An exposed strand edge is an awkward thing to bind. Its backbone hydrogen bonds are already satisfied by water, so a partner has to replace them precisely while accommodating the side chains nearby. On the probable chemoreceptor glutamine deamidase CheD, the site combined such a strand with a helix face rich in alanine and a scattering of charges of both signs.

The target sequence was: MTRSLSDDRPDDPADRTGSDAVADAEPTAVTGGPSADDRGRIKVGVGELAVTSEDATLTTSGLGSCVAVALVDERAGVRGLLHAMLPAGEGRTTAASRPAKYVDTGVDTLIAAIDDAGGDPRRLEARVAGGAEMLDLTDAVGPRNVERVGEVLDAAGVPIVASDVGDTVGRTVRFGPDGRLVVRAADGFERAI

The starting binder, a 125-residue nanobody, was: QVQLVESGGGSVQAGGSLRLSCAASGNTSSLRTMGWFRQGPGKEREGVASIFIRLDTPYYTDSVKGRFTISQDNAKNTIYLQMNSLKPEDTAMYFCAGWRGYILSLSSDDGVNYWGRGTQVTVSS

In silico complex, binder last:
């Protein structure tokens, strides 16, 4: 019997800087400390996704031109968070091994995972953050990510009920059990959307 | 309660192949994601690959993409890691991990509910 002493739990991986934007919505500003409902944190890295039916808080950082898509079925208590980097992966070999890298395959995978976890795709509501426009781009990935999110969610019948997208600032988000997306932009304020 | 038991580790020369297995037993209907982490000598534990069990959706860390393939046999509650083109840098203790949630995240071991005891892979030059 092979033994490994695994008390050396590694530190969290370094957050990655990305960039991203989406169509405007009116955020609700929130000031305050961490939620009392948080029973743990699940970090979602760049090009990753997670779905939970428990009280965990889903978080992601480094949203430059990258986009975060937060989906909730409030009735079933199922939430999912995606951190996508690029707008279109359908038909690409890399989307088969990294579906969350792309908006289209990432959102499809997120909805499928929510469905399997007991959520109803027809009850989903989306909140979107990121998609900043980077000044030094020959191809503005942030705006393209934002546009693609709107197209994919519309085709899936999932309304975007709030967004905090665009501009030229990086963002970090938390998606807690209350179904709100708390966005911290590099310009200093947190706001719940 | 779920138990995870790895097998298939061993020694191989660089360029060779190994196939790891991880069998799950107990209340396996609760599992949604399974995967592999590894810890090399003097290194932190890192994610390698994971798979959504019910959706058959794989995910790989960049260092192994194209060389490793994760797969499953649901009838046996078992996942596999086919490791090809092995390098000395792949030398590590490989741990099976289980999640009750859908986690396509290898950037941390957050939310892992069950760990195996590990199987050693040694790649010599």
């Amino acid at each position: 019997m092979t033994r490994s002493l695994s008390d050396d739990r590694p530190d969290d991986p370094a957050d990655r800087t990305g960039s991203d934007a989406v169509a405007d919505a009116e955020p609700t500003a929130v000031t305050g400390g961490p939620s009392a409902d948080d029973r743990g944190r699940i970090k979602v890295g760049v090009g990753e996704l997670a779905v939970t039916s428990e009280d965990a808080t889903l978080t992601t950082s480094g949203l430059g031109s990258c986009v975060a898509v937060a989906l909730v079925d409030e009735r079933a208590g199922v939430r999912g968070l995606l951190h996508a980097m690029l707008p279109a992966g359908e038909g690409r070999t890399t989307a088969a091994s990294r579906p969350a890298k792309y908006v289209d395959t990432g959102v499809d995978t997120l909805i499928a995972a929510i469905d399997d976890a007991g959520g109803d795709p027809r009850r989903l509501e989306a909140r979107v953050a990121g998609g900043a426009e980077m000044l030094d781009l020959t191809d503005a990935v942030g705006p393209r990510n934002v546009e693609r999110v709107g197209e994919v969610l519309d085709a899936a019948g999932v309304p975007i009920v709030a967004s905090d997208v665009g501009d030229t600032v990086g963002r970090t988000v938390r998606f807690g059990p209350d179904g709100r997306l708390v966005v911290r932009a590099a310009d200093g304020f947190e706001r719940a959307i | 309660q779920v138990q995870l038991v790895e097998s298939g580790g061993g020694s191989v020369q660089a360029g060779g192949s190994l196939r790891l297995s991880c069998a799950a037993s107990g209340n396996t209907s609760s599992l949604r994601t399974m995967g592999w982490f590894r810890q090399g000598p003097g290194k932190e534990r890192e994610g390698v690959a994971s798979i959504f069990i019910r959706l058959d959706t794989p995910y790989y860390t960049d260092s192994v993409k194209g060389r490793f393939t994760i797969s499953q046999d649901n009838a046996k509650n078992t996942i596999y890691l086919q490791m090809n083109s092995l390098k000395p840098e792949d030398t590590a203790m490989y741990f099976c991990a289980g999640w009750r949630g859908y986690i396509l995240s290898l950037s941390s071991d957050d939310g892992v509910n069950y760990w195996g005891r590990g199987t050693q892979v040694t790649v010599s030059s």

Residues are numbered sequentially along each chain, without an antibody numbering scheme. Nothing was measured at the bench; every structure and outcome here is a computed prediction.

At the start, the binder's CDR3 loop paired with the target strand, Y102 against target V51 and L104 against target L49. CDR2 lay against the helix carrying target A112, A113 and D116, and also reached target E48 and R98. Each design was made from the running best and compared with it.

The first design combined Y59L in CDR2 with S107T in CDR3. Y59 had hydrogen-bonded to target E48 and packed against E48 and R98, while S107 had bonded to E48 through both backbone and side chain. With these mutations, the complex was predicted to hold about as well as before, and the starting binder remained the running best. In a shifted pose, L59 touched only R98, and binder D110 lost its bond to the target K43 backbone. Threonine retained a hydroxyl, kept both bonds and added packing on E48, which may have offset the losses.

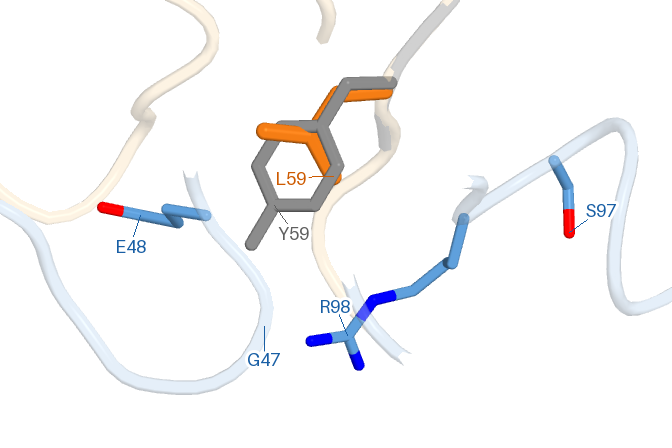
Y59L near target E48 and R98, with the old binder laid onto the new pose; in close-ups the old side chain is gray, the new one orange and the target blue. These views use one predicted model apiece and draw its polar contacts as dashes; the description keeps to bonds found in a majority of the models.

Next came R32I in CDR1 with F52P in CDR2. R32 had formed a salt bridge with target D116, and F52 had rested on target L49. The predicted binding outcome, against the running best, was a loss. No reliable pose emerged. Isoleucine cannot replace a charge pair and proline may have distorted CDR2, but the two effects could not be separated.

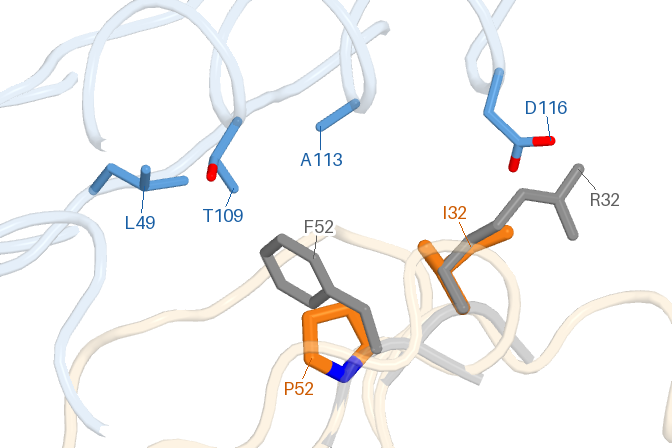
F52P and R32I laid onto the earlier pose, near target L49, A113 and D116.

S105Y changed a CDR3 serine that had hydrogen-bonded to the target K43 backbone and to E48, against which it also packed. Predicted affinity was compromised. The model could not place this binder with confidence, perhaps because an aromatic ring was too bulky for the space between those residues.

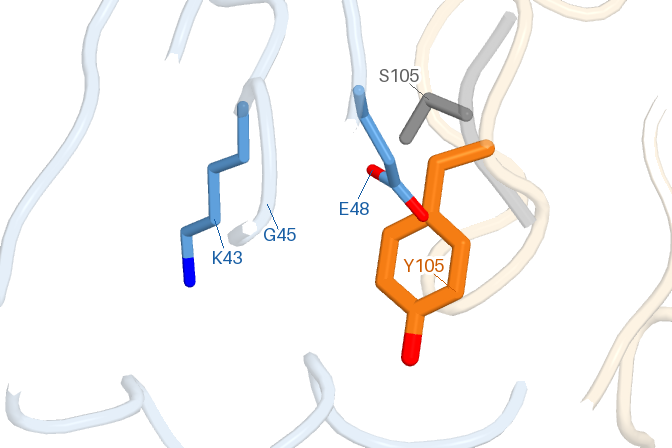
S105Y laid onto the earlier pose, near target K43, G45 and E48.

D109H and D110W replaced neighbouring aspartates in CDR3. D109 had made no steady target contact, whereas D110 had bonded to the target K43 backbone. Owing to this pair, the modelled complex weakened. Its pose became uncertain. Losing two negative charges near target R41 and K43 could have contributed, as could the bulk of tryptophan.

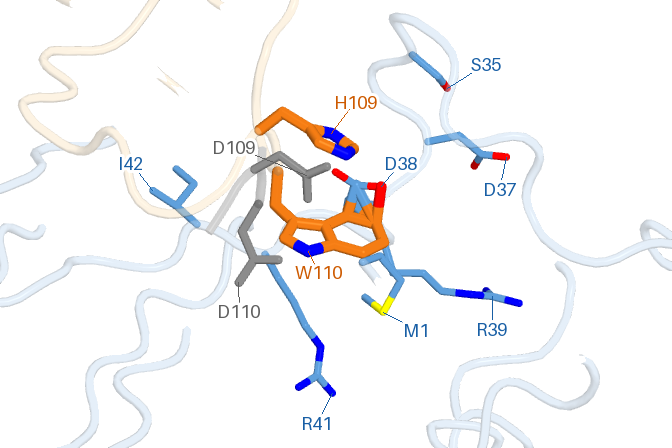
D110W and D109H near target R39, R41 and I42.

Y59R and S107G altered the tyrosine that lay against target E48 and R98 and the serine that bonded twice to E48. Relative to the running best, the computed result was a large loss of binding. No dependable pose was found. Arginine might have suited E48, but it also brought a positive charge toward R98, while glycine removed a hydroxyl and probably loosened the loop.

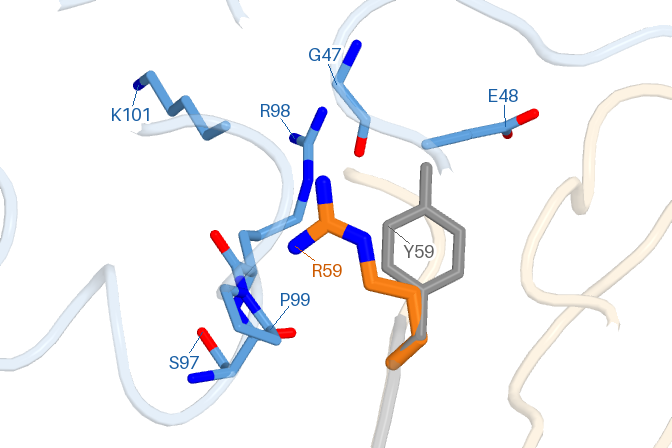
Y59R laid onto the earlier pose, near target E48, R98 and K101.

Another design paired L55M in CDR2 with S105N. L55 had packed on target A112, A113 and D116, and S105 had linked the target K43 backbone with E48. Predicted affinity improved, and this became the running best. The pose shifted, leaving M55 on the two alanines and N105 bonded to K43 and packed on E48, without serine's bond to the latter. Binder D110 gained packing on target I42, while binder Y102 left target A117. Flexible methionine and compact, polar asparagine may have allowed a better seating, though neither could be credited alone.

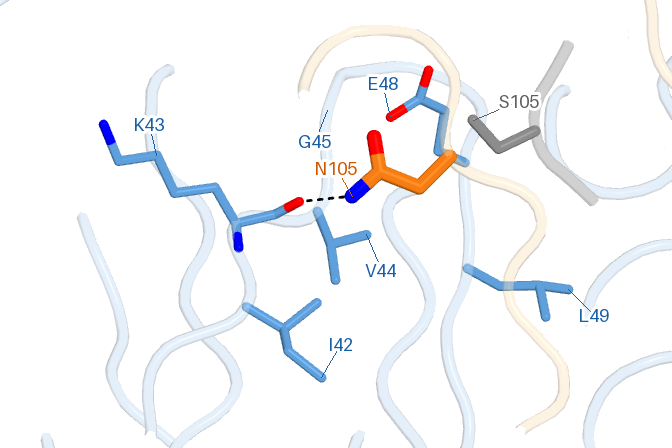
S105N near target I42, K43 and E48.

Y59I replaced the tyrosine, which in the running best packed on target E48 and R98. With this mutation, the complex was predicted to weaken. I59 kept only the E48 contact in a shifted pose; binder L104 lost a contact with target P99, and binder D110 gained one with target R41. A short, branched side chain apparently could not span both neighbours as the ring had.

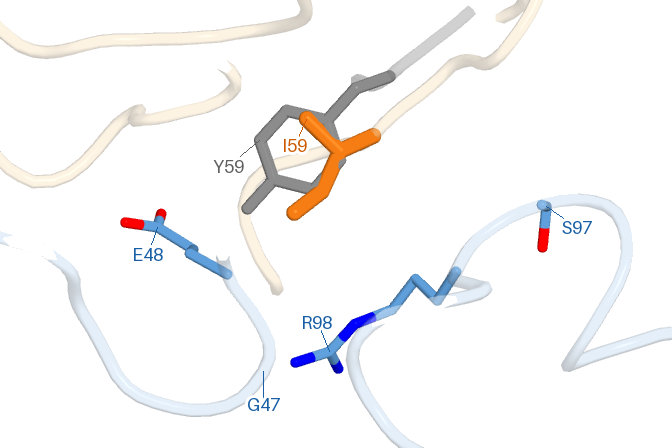
Y59I near target E48 and R98.

Y59K came with D109E. Y59 had lain against target E48 and R98, and D109 had only grazed target P34. The expected binding outcome, compared with the running best, was a large loss. The model settled on no clear pose. As with arginine at 59, repulsion from R98 was plausible, although both basic residues had arrived with a second mutation.

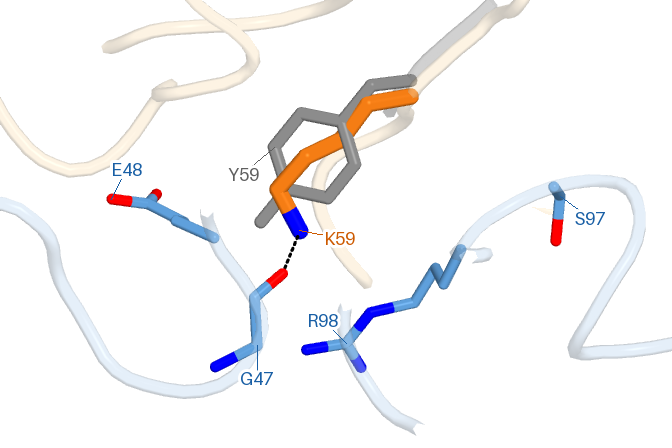
Y59K near target E48 and R98.

Y102P changed a strand-pairing residue of CDR3. The tyrosine had made a backbone hydrogen bond with target V51, packed on target A113 and D116, and bonded to D116. Predicted affinity improved, and the proline was carried into the running best. In a shifted pose, P102 gave up D116 but kept the V51 bond and packed on V51, A113 and A117. Proline has no backbone NH, yet its carbonyl can still accept a hydrogen bond. Its compact ring probably suited this nonpolar patch and may also have stiffened the loop.

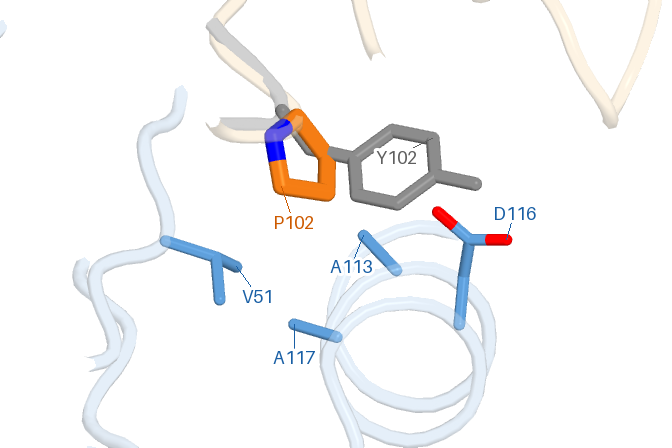
Y102P near target V51, A113, D116 and A117.

N105H replaced the asparagine that bonded to the target K43 backbone and packed on E48. Owing to this mutation, the modelled complex weakened sharply. H105 kept the K43 bond, packed on K43 and even bonded to E48, so its own contacts did not explain the result. However, the pose shifted and binder D110 lost target I42, suggesting that the ring was accommodated at its neighbours' expense.

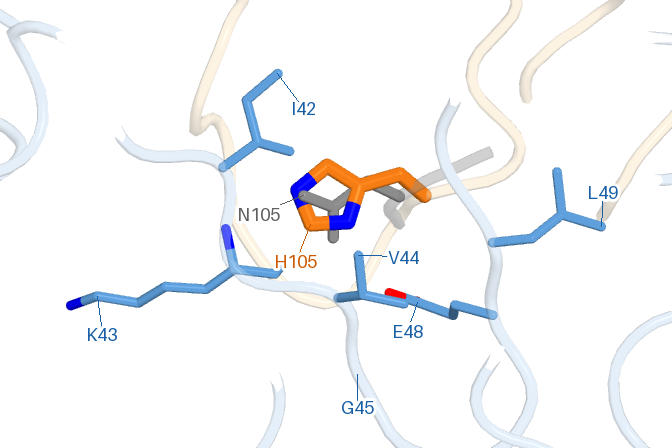
N105H near target I42, K43 and E48, with the old binder laid onto the new pose.

R54S shortened a CDR2 arginine that had packed on target D116 and formed a salt bridge with it. Against the running best, the predicted outcome was a loss of binding. S54 still hydrogen-bonded to D116, but a neutral hydroxyl was presumably a poor substitute for arginine's charge and long packing surface.

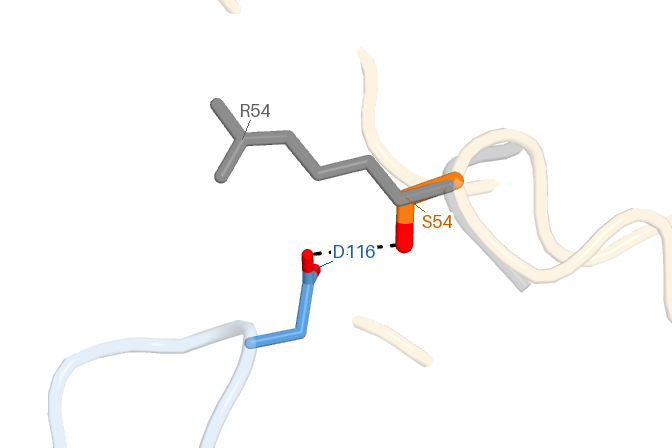
R54S beside target D116.

L106R changed a CDR3 residue whose steady contact had been a backbone hydrogen bond to target E48. Computed affinity was severely compromised. No trustworthy pose remained. Arginine could in principle make the same backbone bond, so the leucine side chain may have been supporting the shape of the loop.

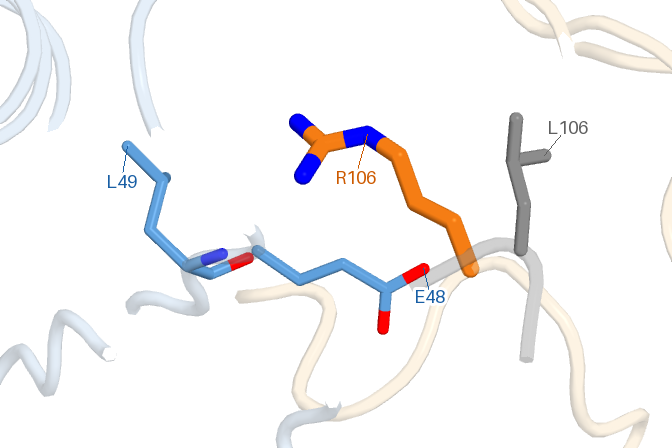
L106R laid onto the earlier pose, near target E48 and L49.

L106F and D109G altered that same leucine, bonded through its backbone to target E48, and an aspartate with no steady target contact. With this pair, the complex was predicted to weaken greatly. The binder's placement was unresolved. If leucine supported the loop, being hydrophobic may not have been enough to replace it, though glycine's flexibility could also have been responsible.

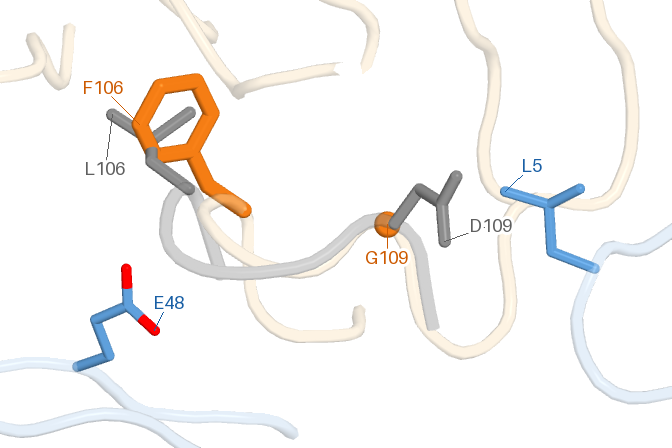
L106F and D109G laid onto the earlier pose, with target L5 and E48.

D110E lengthened an aspartate that had packed on target I42 and K43 and bonded to the K43 backbone. The modelled binding outcome, relative to the running best, was a loss. E110 formed a salt bridge with target R41 and still touched K43, but gave up the backbone bond and I42. An exposed charge pair was apparently worth less than the shorter side chain's close fit.

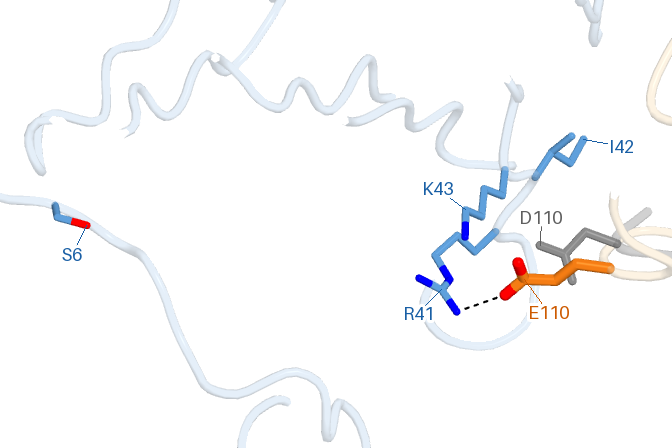
D110E near target R41, I42 and K43.

N105Y put tyrosine where asparagine had bonded to the target K43 backbone and packed on E48. Predicted affinity was badly compromised. No convincing pose was obtained. Together with the earlier tyrosine and histidine, this suggested that position 105 had little room for a ring.

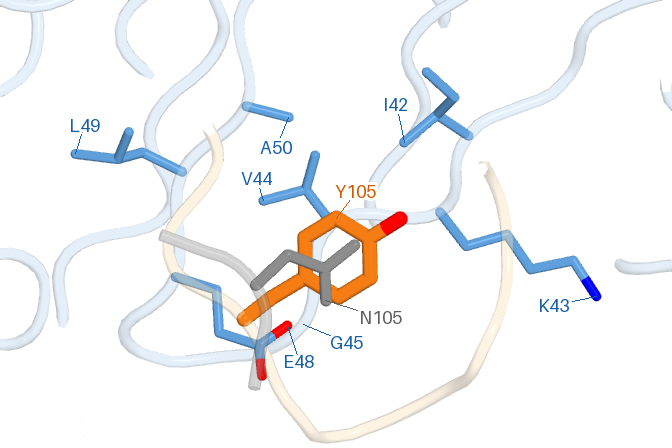
N105Y near target K43, G45 and E48.

G101E added a side chain to a CDR3 glycine that had only brushed target V51. Owing to this mutation, the complex was predicted to strengthen greatly, and it became the running best. E101 packed on target T52 and hydrogen-bonded to both the backbone and side chain of target S53. Binder Y60 also gained packing and a backbone bond with target S97. These additions seemed to outweigh the like charge of nearby target E54.

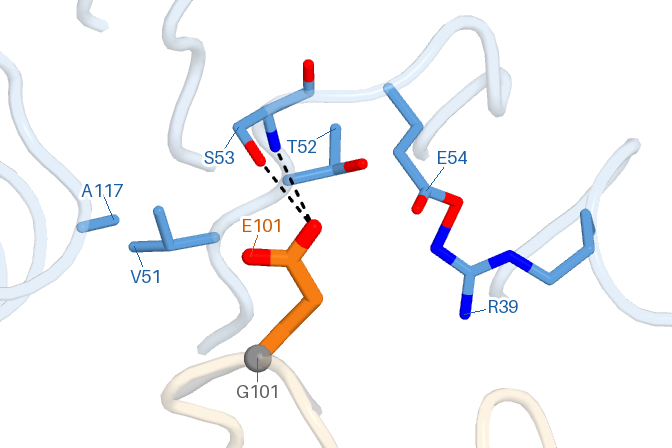
G101E near target T52, S53 and E54, with the old binder laid onto the new pose.

N105R again replaced the asparagine that linked the target K43 backbone with packing on E48. The predicted binding outcome, against the running best, was a large loss. R105 kept the K43 bond and packed on target I42, K43 and E48, but the pose shifted. Binder Y59 lost a hydrogen bond to E48, Y60 its backbone bond with target S97, and D110 its packing on I42. Once more, a larger residue here appeared to displace its neighbours.

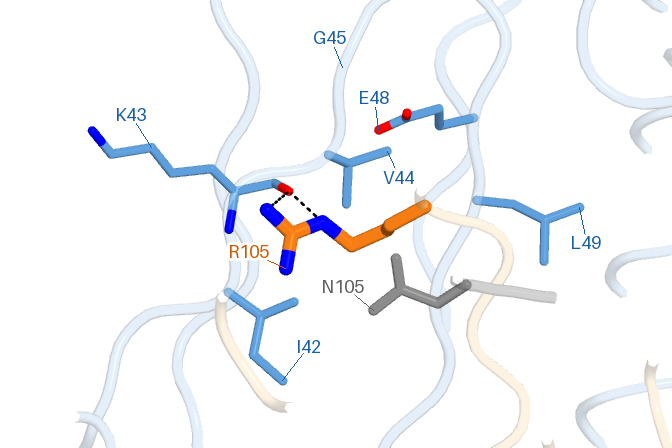
N105R near target I42, K43 and E48.

T57I in CDR2 was combined with I103V in CDR3. T57 had lightly touched target P99, and I103 had packed on target A50. Predicted affinity was essentially unaltered, so the running best was kept. V103 still packed on A50, and I57 only skimmed target P99 and T109. As the pose shifted, binder L104 gained packing on P99 and S108 a bond to the target K43 backbone, while Y60 lost its S97 backbone bond and N105 its E48 packing. These exchanges may have cancelled out.

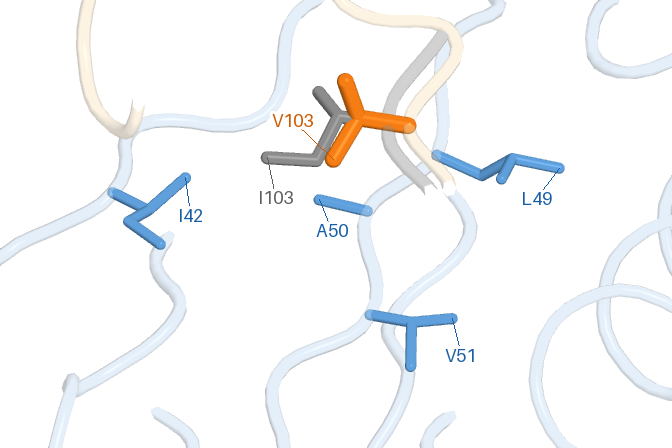
I103V near target I42, L49, A50 and V51.

The best design overall carried L55M, G101E, Y102P and S105N. It had a confidently modelled interface and was predicted to bind far better than the starting nanobody.

Its sequence was: QVQLVESGGGSVQAGGSLRLSCAASGNTSSLRTMGWFRQGPGKEREGVASIFIRMDTPYYTDSVKGRFTISQDNAKNTIYLQMNSLKPEDTAMYFCAGWREPILNLSSDDGVNYWGRGTQVTVSS

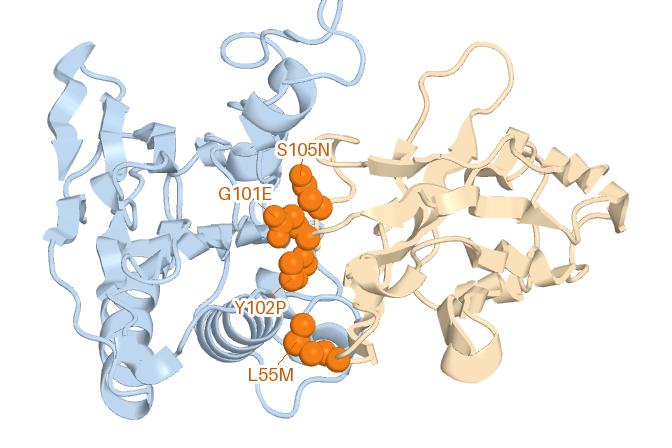
The final complex, with the target pale blue, the binder pale orange and the side chains that differ from the start as orange spheres.

For this target, the predictions favored a CDR3 that paired its backbone with the target strand, through binder positions 102 and 104 at target V51 and L49, and held target E48 through 106 and 107. Along that loop they favored glutamate at 101 to reach target S53, compact proline at 102 against the helix alanines, a small polar residue at 105, leucine at 106 and aspartate at 110 for the target K43 backbone. Outside CDR3, they favored arginine at 54 against target D116, with R32 retained beside it, a nonpolar residue such as methionine at 55, and tyrosine at 59 across target E48 and R98. Binder Y60 and D62 completed the interface at target S97 and R98.

The predictions disfavored rings or long side chains at 105, arginine at 106, lengthening 110, giving up the charge at 54 and, less certainly, a positive charge at 59. New contacts tended to help only when the surrounding ones could stay in place.